Nanobody edits against RaiA

The target is RaiA, a ribosome-associated translation inhibitor from Gemmatimonadota. The site lies along its N-terminal strand and the following helix, where small nonpolar residues sit among charged ones.

Target sequence: MRTTISVRHCEVSEALRERAVAVTARLAQLSPHALGATVVYDMSPTAHTAEIRLHARGRRMLVGMGKGVDHRSALDRAEAKLRGQLVKAGHARQQARRSPAARRPSRTT

Starting nanobody: QVQLQESGGGLVQAGGSLRLSCAASGNTSGIGYMGWYRQAPGKEREFVAGITRSGSPDYADSVKGRFTISRDNAKNTVYLQMNSLKPEDTAVYYCAVFTFRYGRNTIVKQYWGQGTQVTVSS

Here is the predicted structure of the unmutated complex.
């Protein structure tokens, strides 16, 4: 799997770039045909932002976006959103009759 | 290109210890994040541990407190100390290395070793 890290309107450390790789590597384990990932670190006027795009063979690109007081927290939130999408997709084929409408997914860790 | 050679696998009884090593050679400039993955028969490859160039480790929940990752940047080598081994730790262990090319965008390439067998008997 290939990963590209883009940094826009800000500066990020090598440690944050390595963390982006650690995060995308974990997410790729939940996607059996992951081909590539893109992580974009950016700034809005009020928040640090991180976006993770994960592309898998035979699937649409999945996107997780996070905001935070720093880029580490923004990345962690982006990971959590994308992880929820990946877990939900994996469980949908196994679940016959569940009613998911009332639950918000952020399980605490 | 980067070539990876794992070593240190083998057969050990439950409760025992092993130390895995992975040496990177070839075009080793830009090596940053390094890690270990494992694959048991009939299962998908799973993350075990990773470590940044500065030495910050990360672990899968199933190995926390039992496994310790470390690295020697001068030798381009990553280690996995595995203590209190359980039969569930039986797998082929793969070294992974990530190279970083800095510029307008950071381009990351991932390299895998051929794997080393770890077998934990009861």

Structures and changes in binding are all predictions here, and nothing has been measured. Numbering is sequential along each chain. Edits are always to the nanobody, and each mutant is built on and compared with the best design so far, called the reference.

At the start, Thr106 and Val108 in CDR3 form backbone hydrogen bonds with target Ile5 and Thr3, pairing with the strand. Phe98, Phe100 and Tyr102 in CDR3 and Tyr33 in CDR1 lie on the helix, while CDR2 reaches target Glu18 and Arg26.

The first mutant, Phe98 to Arg with Phe100 to Tyr, is expected to reduce affinity sharply. Both original rings pack on target Val21, and Phe100 also covers Arg17 and Glu18. The mutant cannot be placed reliably on the target. A charge beside the nonpolar valine is a plausible cause, though the added hydroxyl may also matter.

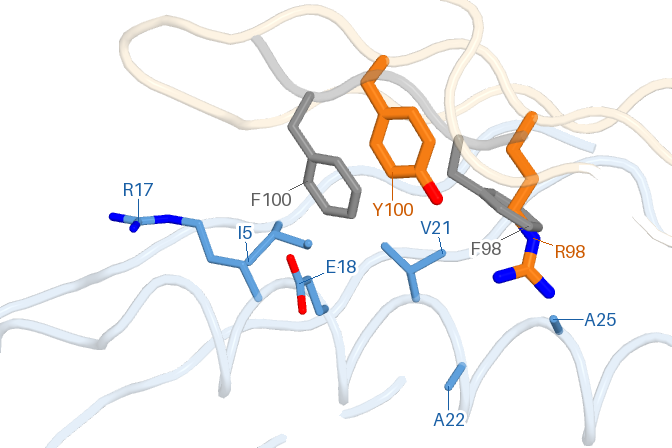
Phe98 to Arg and Phe100 to Tyr near target Arg17, Glu18 and Val21, with old side chains gray, new ones orange and target residues blue. These views use one predicted model apiece and draw its polar contacts as dashes; the text goes by what most predictions agree on, which may be fewer bonds.

Tyr33 to Thr with Gln110 to Lys is also expected to reduce affinity greatly, and no dependable complex emerges. In the reference, Tyr33 rests on target Ala22, while Gln110 in CDR3 only grazes target Met1. Threonine may be too short to replace the ring.

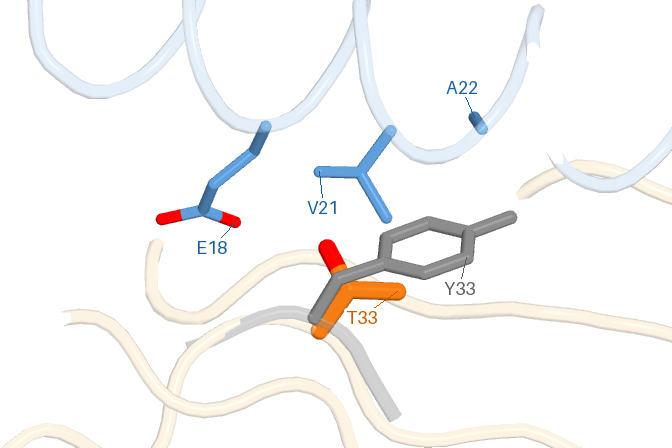
Tyr33 to Thr, overlaid on the reference pose, near target Glu18, Val21 and Ala22.

Phe98 to Met with Tyr102 to Arg brings another large expected drop in affinity. The binding pose is uncertain. The edits remove one ring from target Val21 and another from Glu14 and Arg17, and either removal could be responsible.

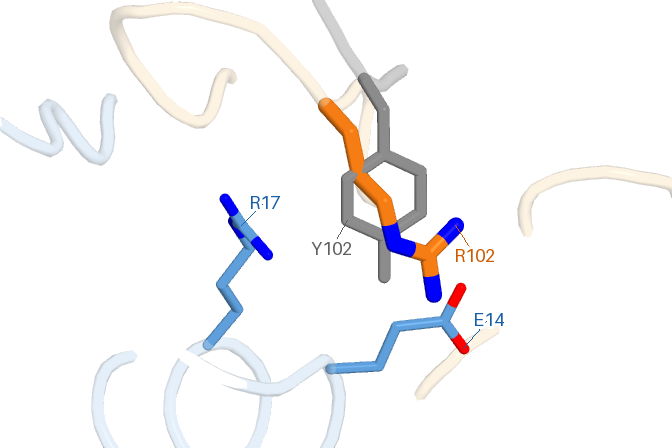
Tyr102 to Arg, overlaid on the reference pose, beside target Glu14 and Arg17.

Combining Tyr33 to Trp with Tyr102 to Arg is expected to reduce affinity markedly, again without a trustworthy pose. Tryptophan may be too bulky over target Ala22, but the arginine shared with the previous mutant is also suspect.

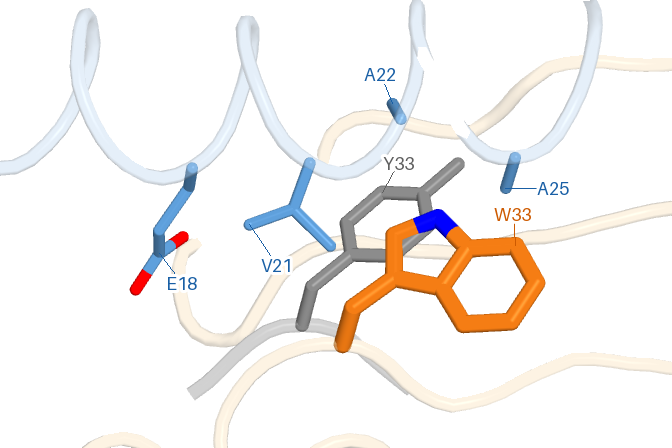
Tyr33 to Trp near target Val21, Ala22 and Ala25.

Asp58 to Phe with Asn105 to Asp is expected to enhance affinity, and this mutant becomes the reference. Position 58 in CDR2 trades a salt bridge with target Arg26 for light contact with Arg19 and Arg26. In CDR3, Asp105 packs on target Thr4 and hydrogen bonds to Ser6, as asparagine did. Phe98 now reaches target Ala25, and framework Arg45 packs on target Gln29. A carboxylate may accept the serine's hydrogen bond better, and the exposed salt bridge may have been worth little, but the two edits cannot be separated.

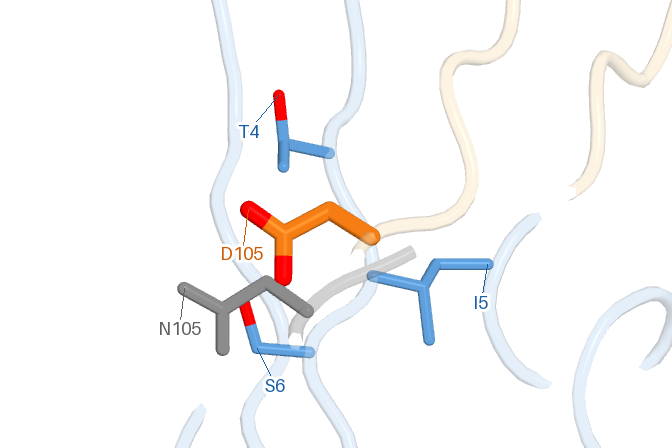
Asn105 to Asp beside target Thr4, Ile5 and Ser6.

Phe98 to Tyr with Phe100 to Met is likewise expected to enhance affinity, and both edits are carried forward. The partners stay the same: target Val21 and Ala25 for position 98, and Arg17, Glu18 and Val21 for position 100. Gln110 gains a hydrogen bond to the backbone of target Met1, while Arg45 loses its packing on Gln29. These contacts explain little, though flexible methionine may fit the helix more closely than a rigid ring.

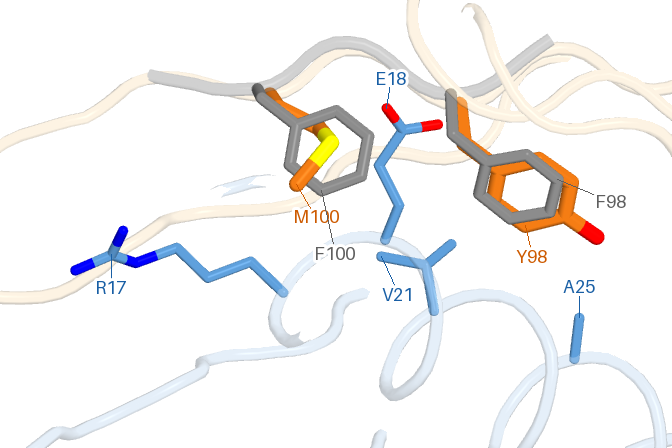
Phe98 to Tyr and Phe100 to Met against target Arg17, Glu18, Val21 and Ala25.

With Tyr33 to Met and Ile107 to Val, a large reduction in affinity is expected. Tyr33 in this reference covers target Val21 and Ala22, whereas methionine keeps only Ala22. Met100 also loses Val21, and position 107 in CDR3 shifts from target Thr4 to Arg2. Thinner packing on the helix is a likely contributor.

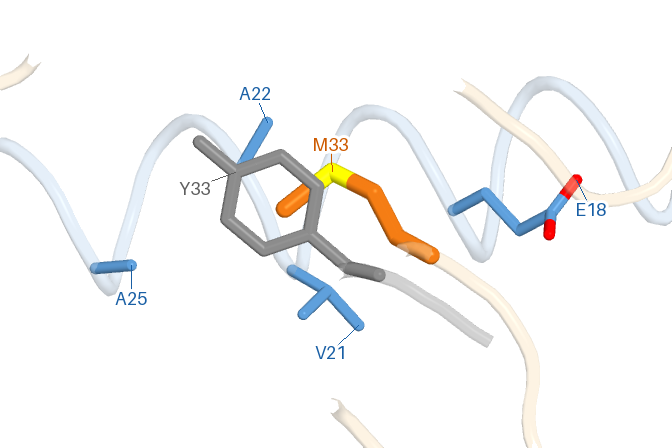
Tyr33 to Met near target Val21, Ala22 and Ala25.

Gly32 to Arg in CDR1 with Arg53 to Lys in CDR2 is expected to reduce affinity. Where glycine only brushed target Glu18, arginine packs on it and forms a salt bridge with Glu14. Position 53, however, loses its backbone hydrogen bond to Glu18, and Arg45 loses a hydrogen bond to target Gln29. The new ion pair apparently does not cover the costs.

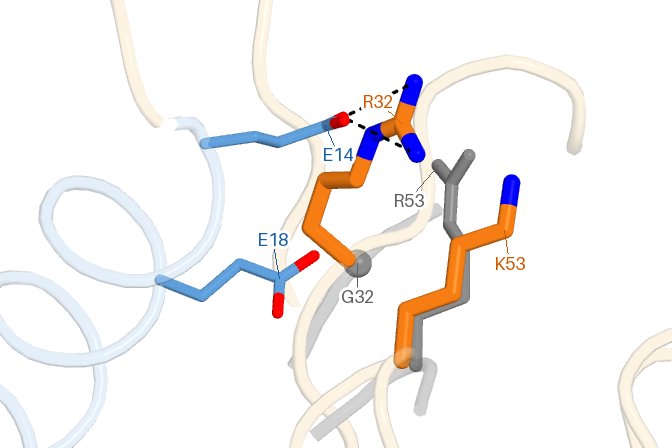
Gly32 to Arg and Arg53 to Lys beside target Glu14 and Glu18.

Ser56 to Asp with Pro57 to Ala, both in CDR2, is expected to enhance affinity and gives the new reference. Neither original residue has a steady target contact, and afterwards only Asp56 makes a glancing one, with target Arg19. Ser54 takes over from Arg53 at target Glu18, with both backbone and side-chain hydrogen bonds. Tyr33 extends to target Ala25, although Thr106 stops packing on Arg17. Removing proline may let the loop settle differently, and the acid may benefit from the nearby arginine.

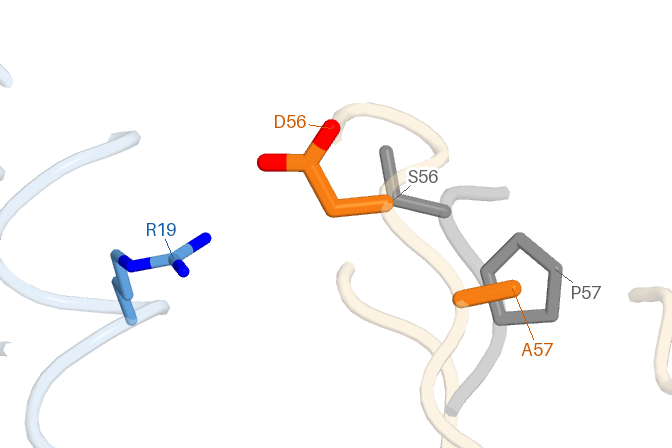
Ser56 to Asp and Pro57 to Ala near target Arg19.

Tyr33 to Trp with Tyr102 to Asp is expected to reduce affinity severely. No reliable pose is found. The reference tyrosines together cover target Glu14, Arg17, Val21, Ala22 and Ala25. Both charges have now been tried at 102 with similar results, which may reflect loss of the ring, though neither was tried alone.

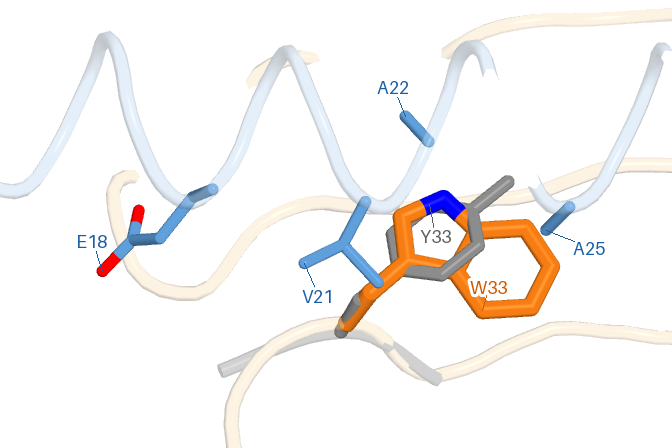
Tyr33 to Trp, overlaid on the reference pose, near target Val21, Ala22 and Ala25.

For Tyr98 to Ile with Ile107 to Gln, the expected reduction in affinity is large. Ile98 keeps target Val21 but misses Ala25, and position 107 stays marginal on the strand. Val108 loses Val21, and both Arg53 and Tyr102 lose target Glu14, despite a new salt bridge from Asp56 to target Arg19. Branched isoleucine may not fill the space a ring occupies.

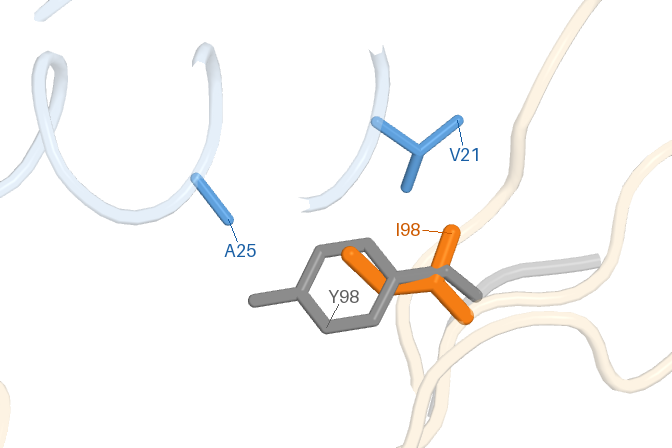
Tyr98 to Ile beside target Val21 and Ala25.

Ile107 to Gln with Gln110 to Val is expected to leave affinity about the same, so the reference stands. Gln107 packs on and hydrogen bonds to target Thr4, position 110 still only skims Met1, and Arg53 loses its salt bridge with target Glu14. Since glutamine is tolerated here, Tyr98 to Ile is the likelier cause of the previous drop.

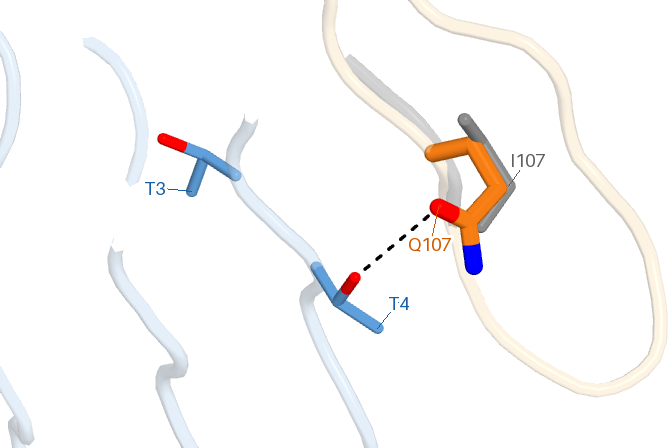
Ile107 to Gln beside target Thr3 and Thr4.

Arg53 to Asp with Asp105 to Lys is expected to reduce affinity greatly. Position 53 gives up the salt bridge with target Glu14 and, though its backbone bonds to Glu18, brings a like charge close to that residue. Ser54 loses both bonds to Glu18. Lys105 keeps target Thr4 but loses Ser6. Either charge reversal could be costly.

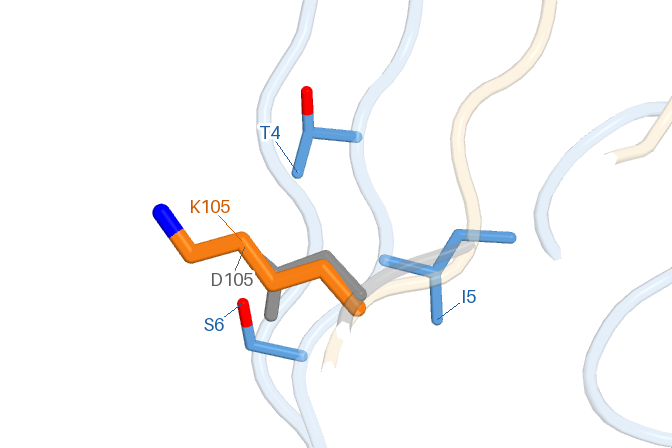
Asp105 to Lys beside target Thr4, Ile5 and Ser6.

Ser54 to Asp with Ile107 to Val is expected to reduce affinity. Serine's two hydrogen bonds to target Glu18 disappear, and Asp54 finds no steady partner, plausibly because the two acids repel. Tyr33 also loses target Ala25 and Phe58 loses Arg19. Position 107 has little contact before or after, so the CDR2 edit seems the likelier cause.

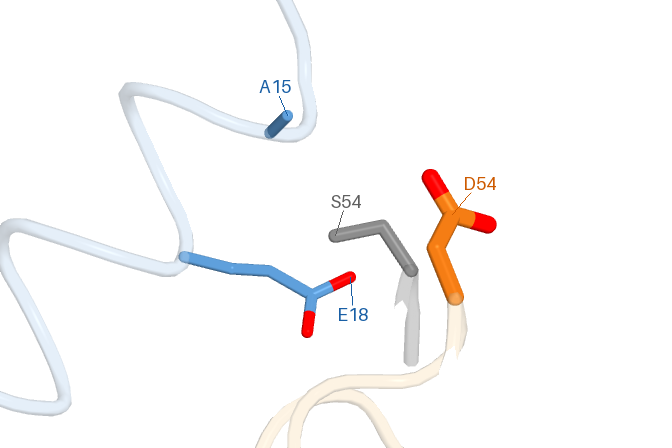
Ser54 to Asp near target Ala15 and Glu18.

Tyr98 to Phe with Met100 to Phe, which restores the starting pair, is expected to reduce affinity substantially. Phe100 touches the same residues as methionine, but Phe98 and Tyr33 both lose target Ala25, and Ser54 lets go of Glu18. Phe98 reached Ala25 in an earlier reference, so the difference probably lies in how the pair seats the whole binder.

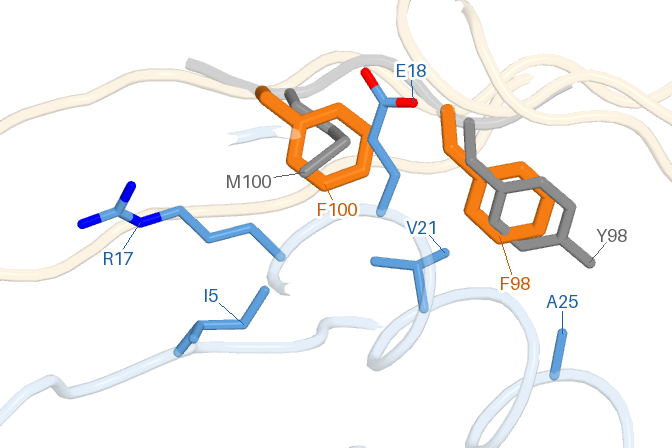
Tyr98 to Phe and Met100 to Phe against target Arg17, Glu18, Val21 and Ala25.

A steep fall in affinity is expected from Gly32 to Leu with Tyr33 to His, which yields no convincing pose. Leucine adds bulk next to target Glu18, and the smaller, more polar histidine may cover Val21, Ala22 and Ala25 poorly.

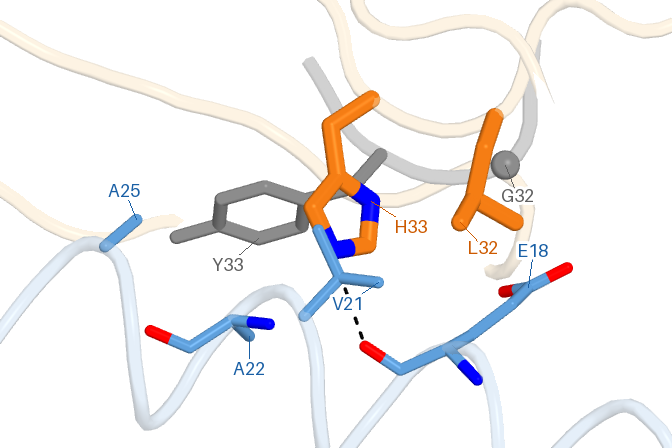
Gly32 to Leu and Tyr33 to His near target Glu18, Val21, Ala22 and Ala25.

Gly32 to Ser with Asp105 to Tyr is expected to reduce affinity by a wide margin. Ser32 gains a hydrogen bond to target Glu18, but Ser54 loses its two. Tyr105 packs on target Ser6 without aspartate's hydrogen bond or its contact with Thr4. This suggests that the strand suits a short acceptor better than a large ring.

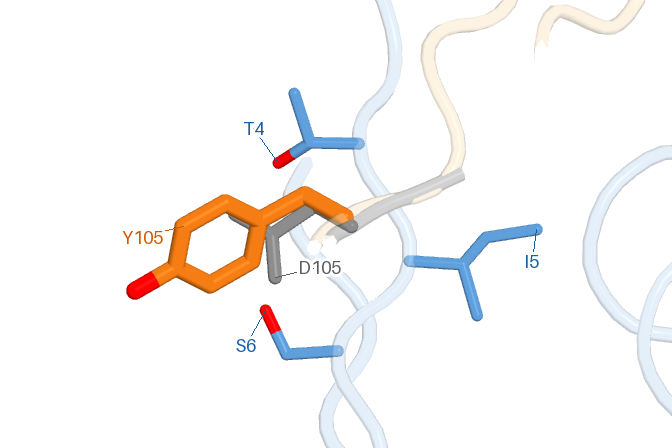
Asp105 to Tyr beside target Thr4, Ile5 and Ser6.

Tyr33 to Met with Asp105 to Met is also expected to reduce affinity sharply. Met33 holds target Val21 and Ala22 but not Ala25, and Met105 keeps Thr4 but not Ser6. Framework Glu44 picks up target His33, while Tyr37 leaves target Gln29 and Ser54 leaves Glu18. The binder seems to shift as both edited positions lose contacts.

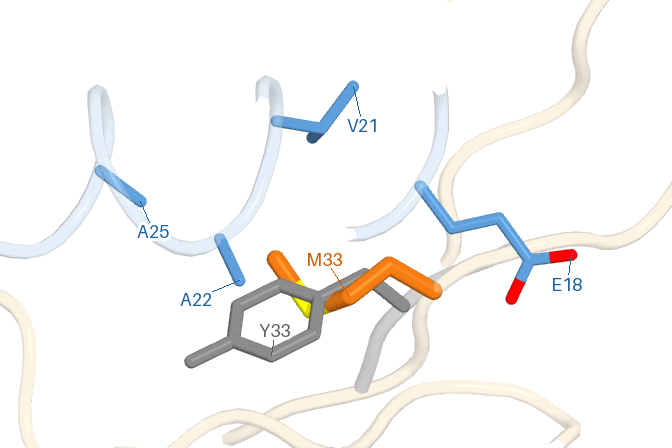
Tyr33 to Met near target Glu18, Val21, Ala22 and Ala25.

Tyr102 to Asn with Gln110 to Arg is expected to reduce affinity. Asparagine replaces the ring's packing on target Glu14 and Arg17 with a hydrogen bond to Glu14. Arg53 loses its salt bridge and Ser54 its hydrogen bonds. Position 110 remains peripheral at target Met1, which points to the missing ring as the main cost.

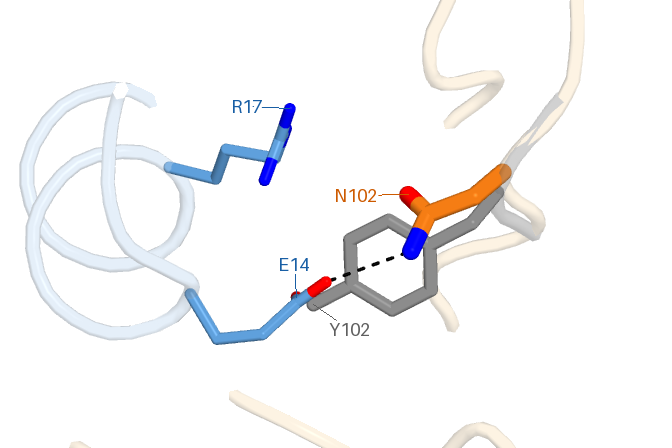
Tyr102 to Asn beside target Glu14 and Arg17.

The best design overall carries Ser56 to Asp, Pro57 to Ala, Asp58 to Phe, Phe98 to Tyr, Phe100 to Met and Asn105 to Asp. It is expected to enhance affinity greatly over the start, and its interface is modelled with confidence.

Final nanobody: QVQLQESGGGLVQAGGSLRLSCAASGNTSGIGYMGWYRQAPGKEREFVAGITRSGDAFYADSVKGRFTISRDNAKNTVYLQMNSLKPEDTAVYYCAVYTMRYGRDTIVKQYWGQGTQVTVSS

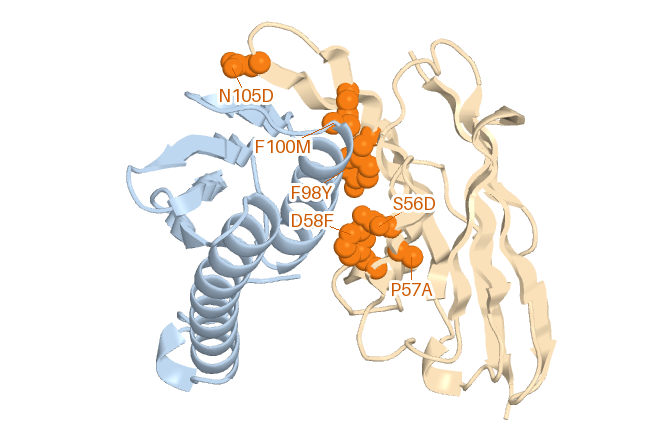
The final complex, with the target pale blue, the nanobody pale orange and side chains that differ from the start as orange spheres.

The predictions favor a binder that pairs with the target's strand while covering its helix. On the strand, Thr106 and Val108 supply backbone bonds, and position 105 prefers a short acceptor for target Ser6, with aspartate in the best design. On the helix, the favored set is Tyr33 and Tyr98 over target Val21 and Ala25, flexible Met100 over Arg17, Glu18 and Val21, and Tyr102 against Glu14 and Arg17. In CDR2, Arg53 and Ser54 answer target Glu14 and Glu18, while Phe58 in the final model packs on Arg19, Ala22 and Arg26.

The predictions argue against replacing the rings at 33, 98 or 102 with nonaromatic residues, against tryptophan or histidine at 33, against acids at 53 or 54, and against long or bulky side chains at 105. Mutants that give Gly32 a side chain also fare worse, whereas 107 and 110 appear more tolerant. Because every mutant carries two edits, these single-position preferences remain inferences.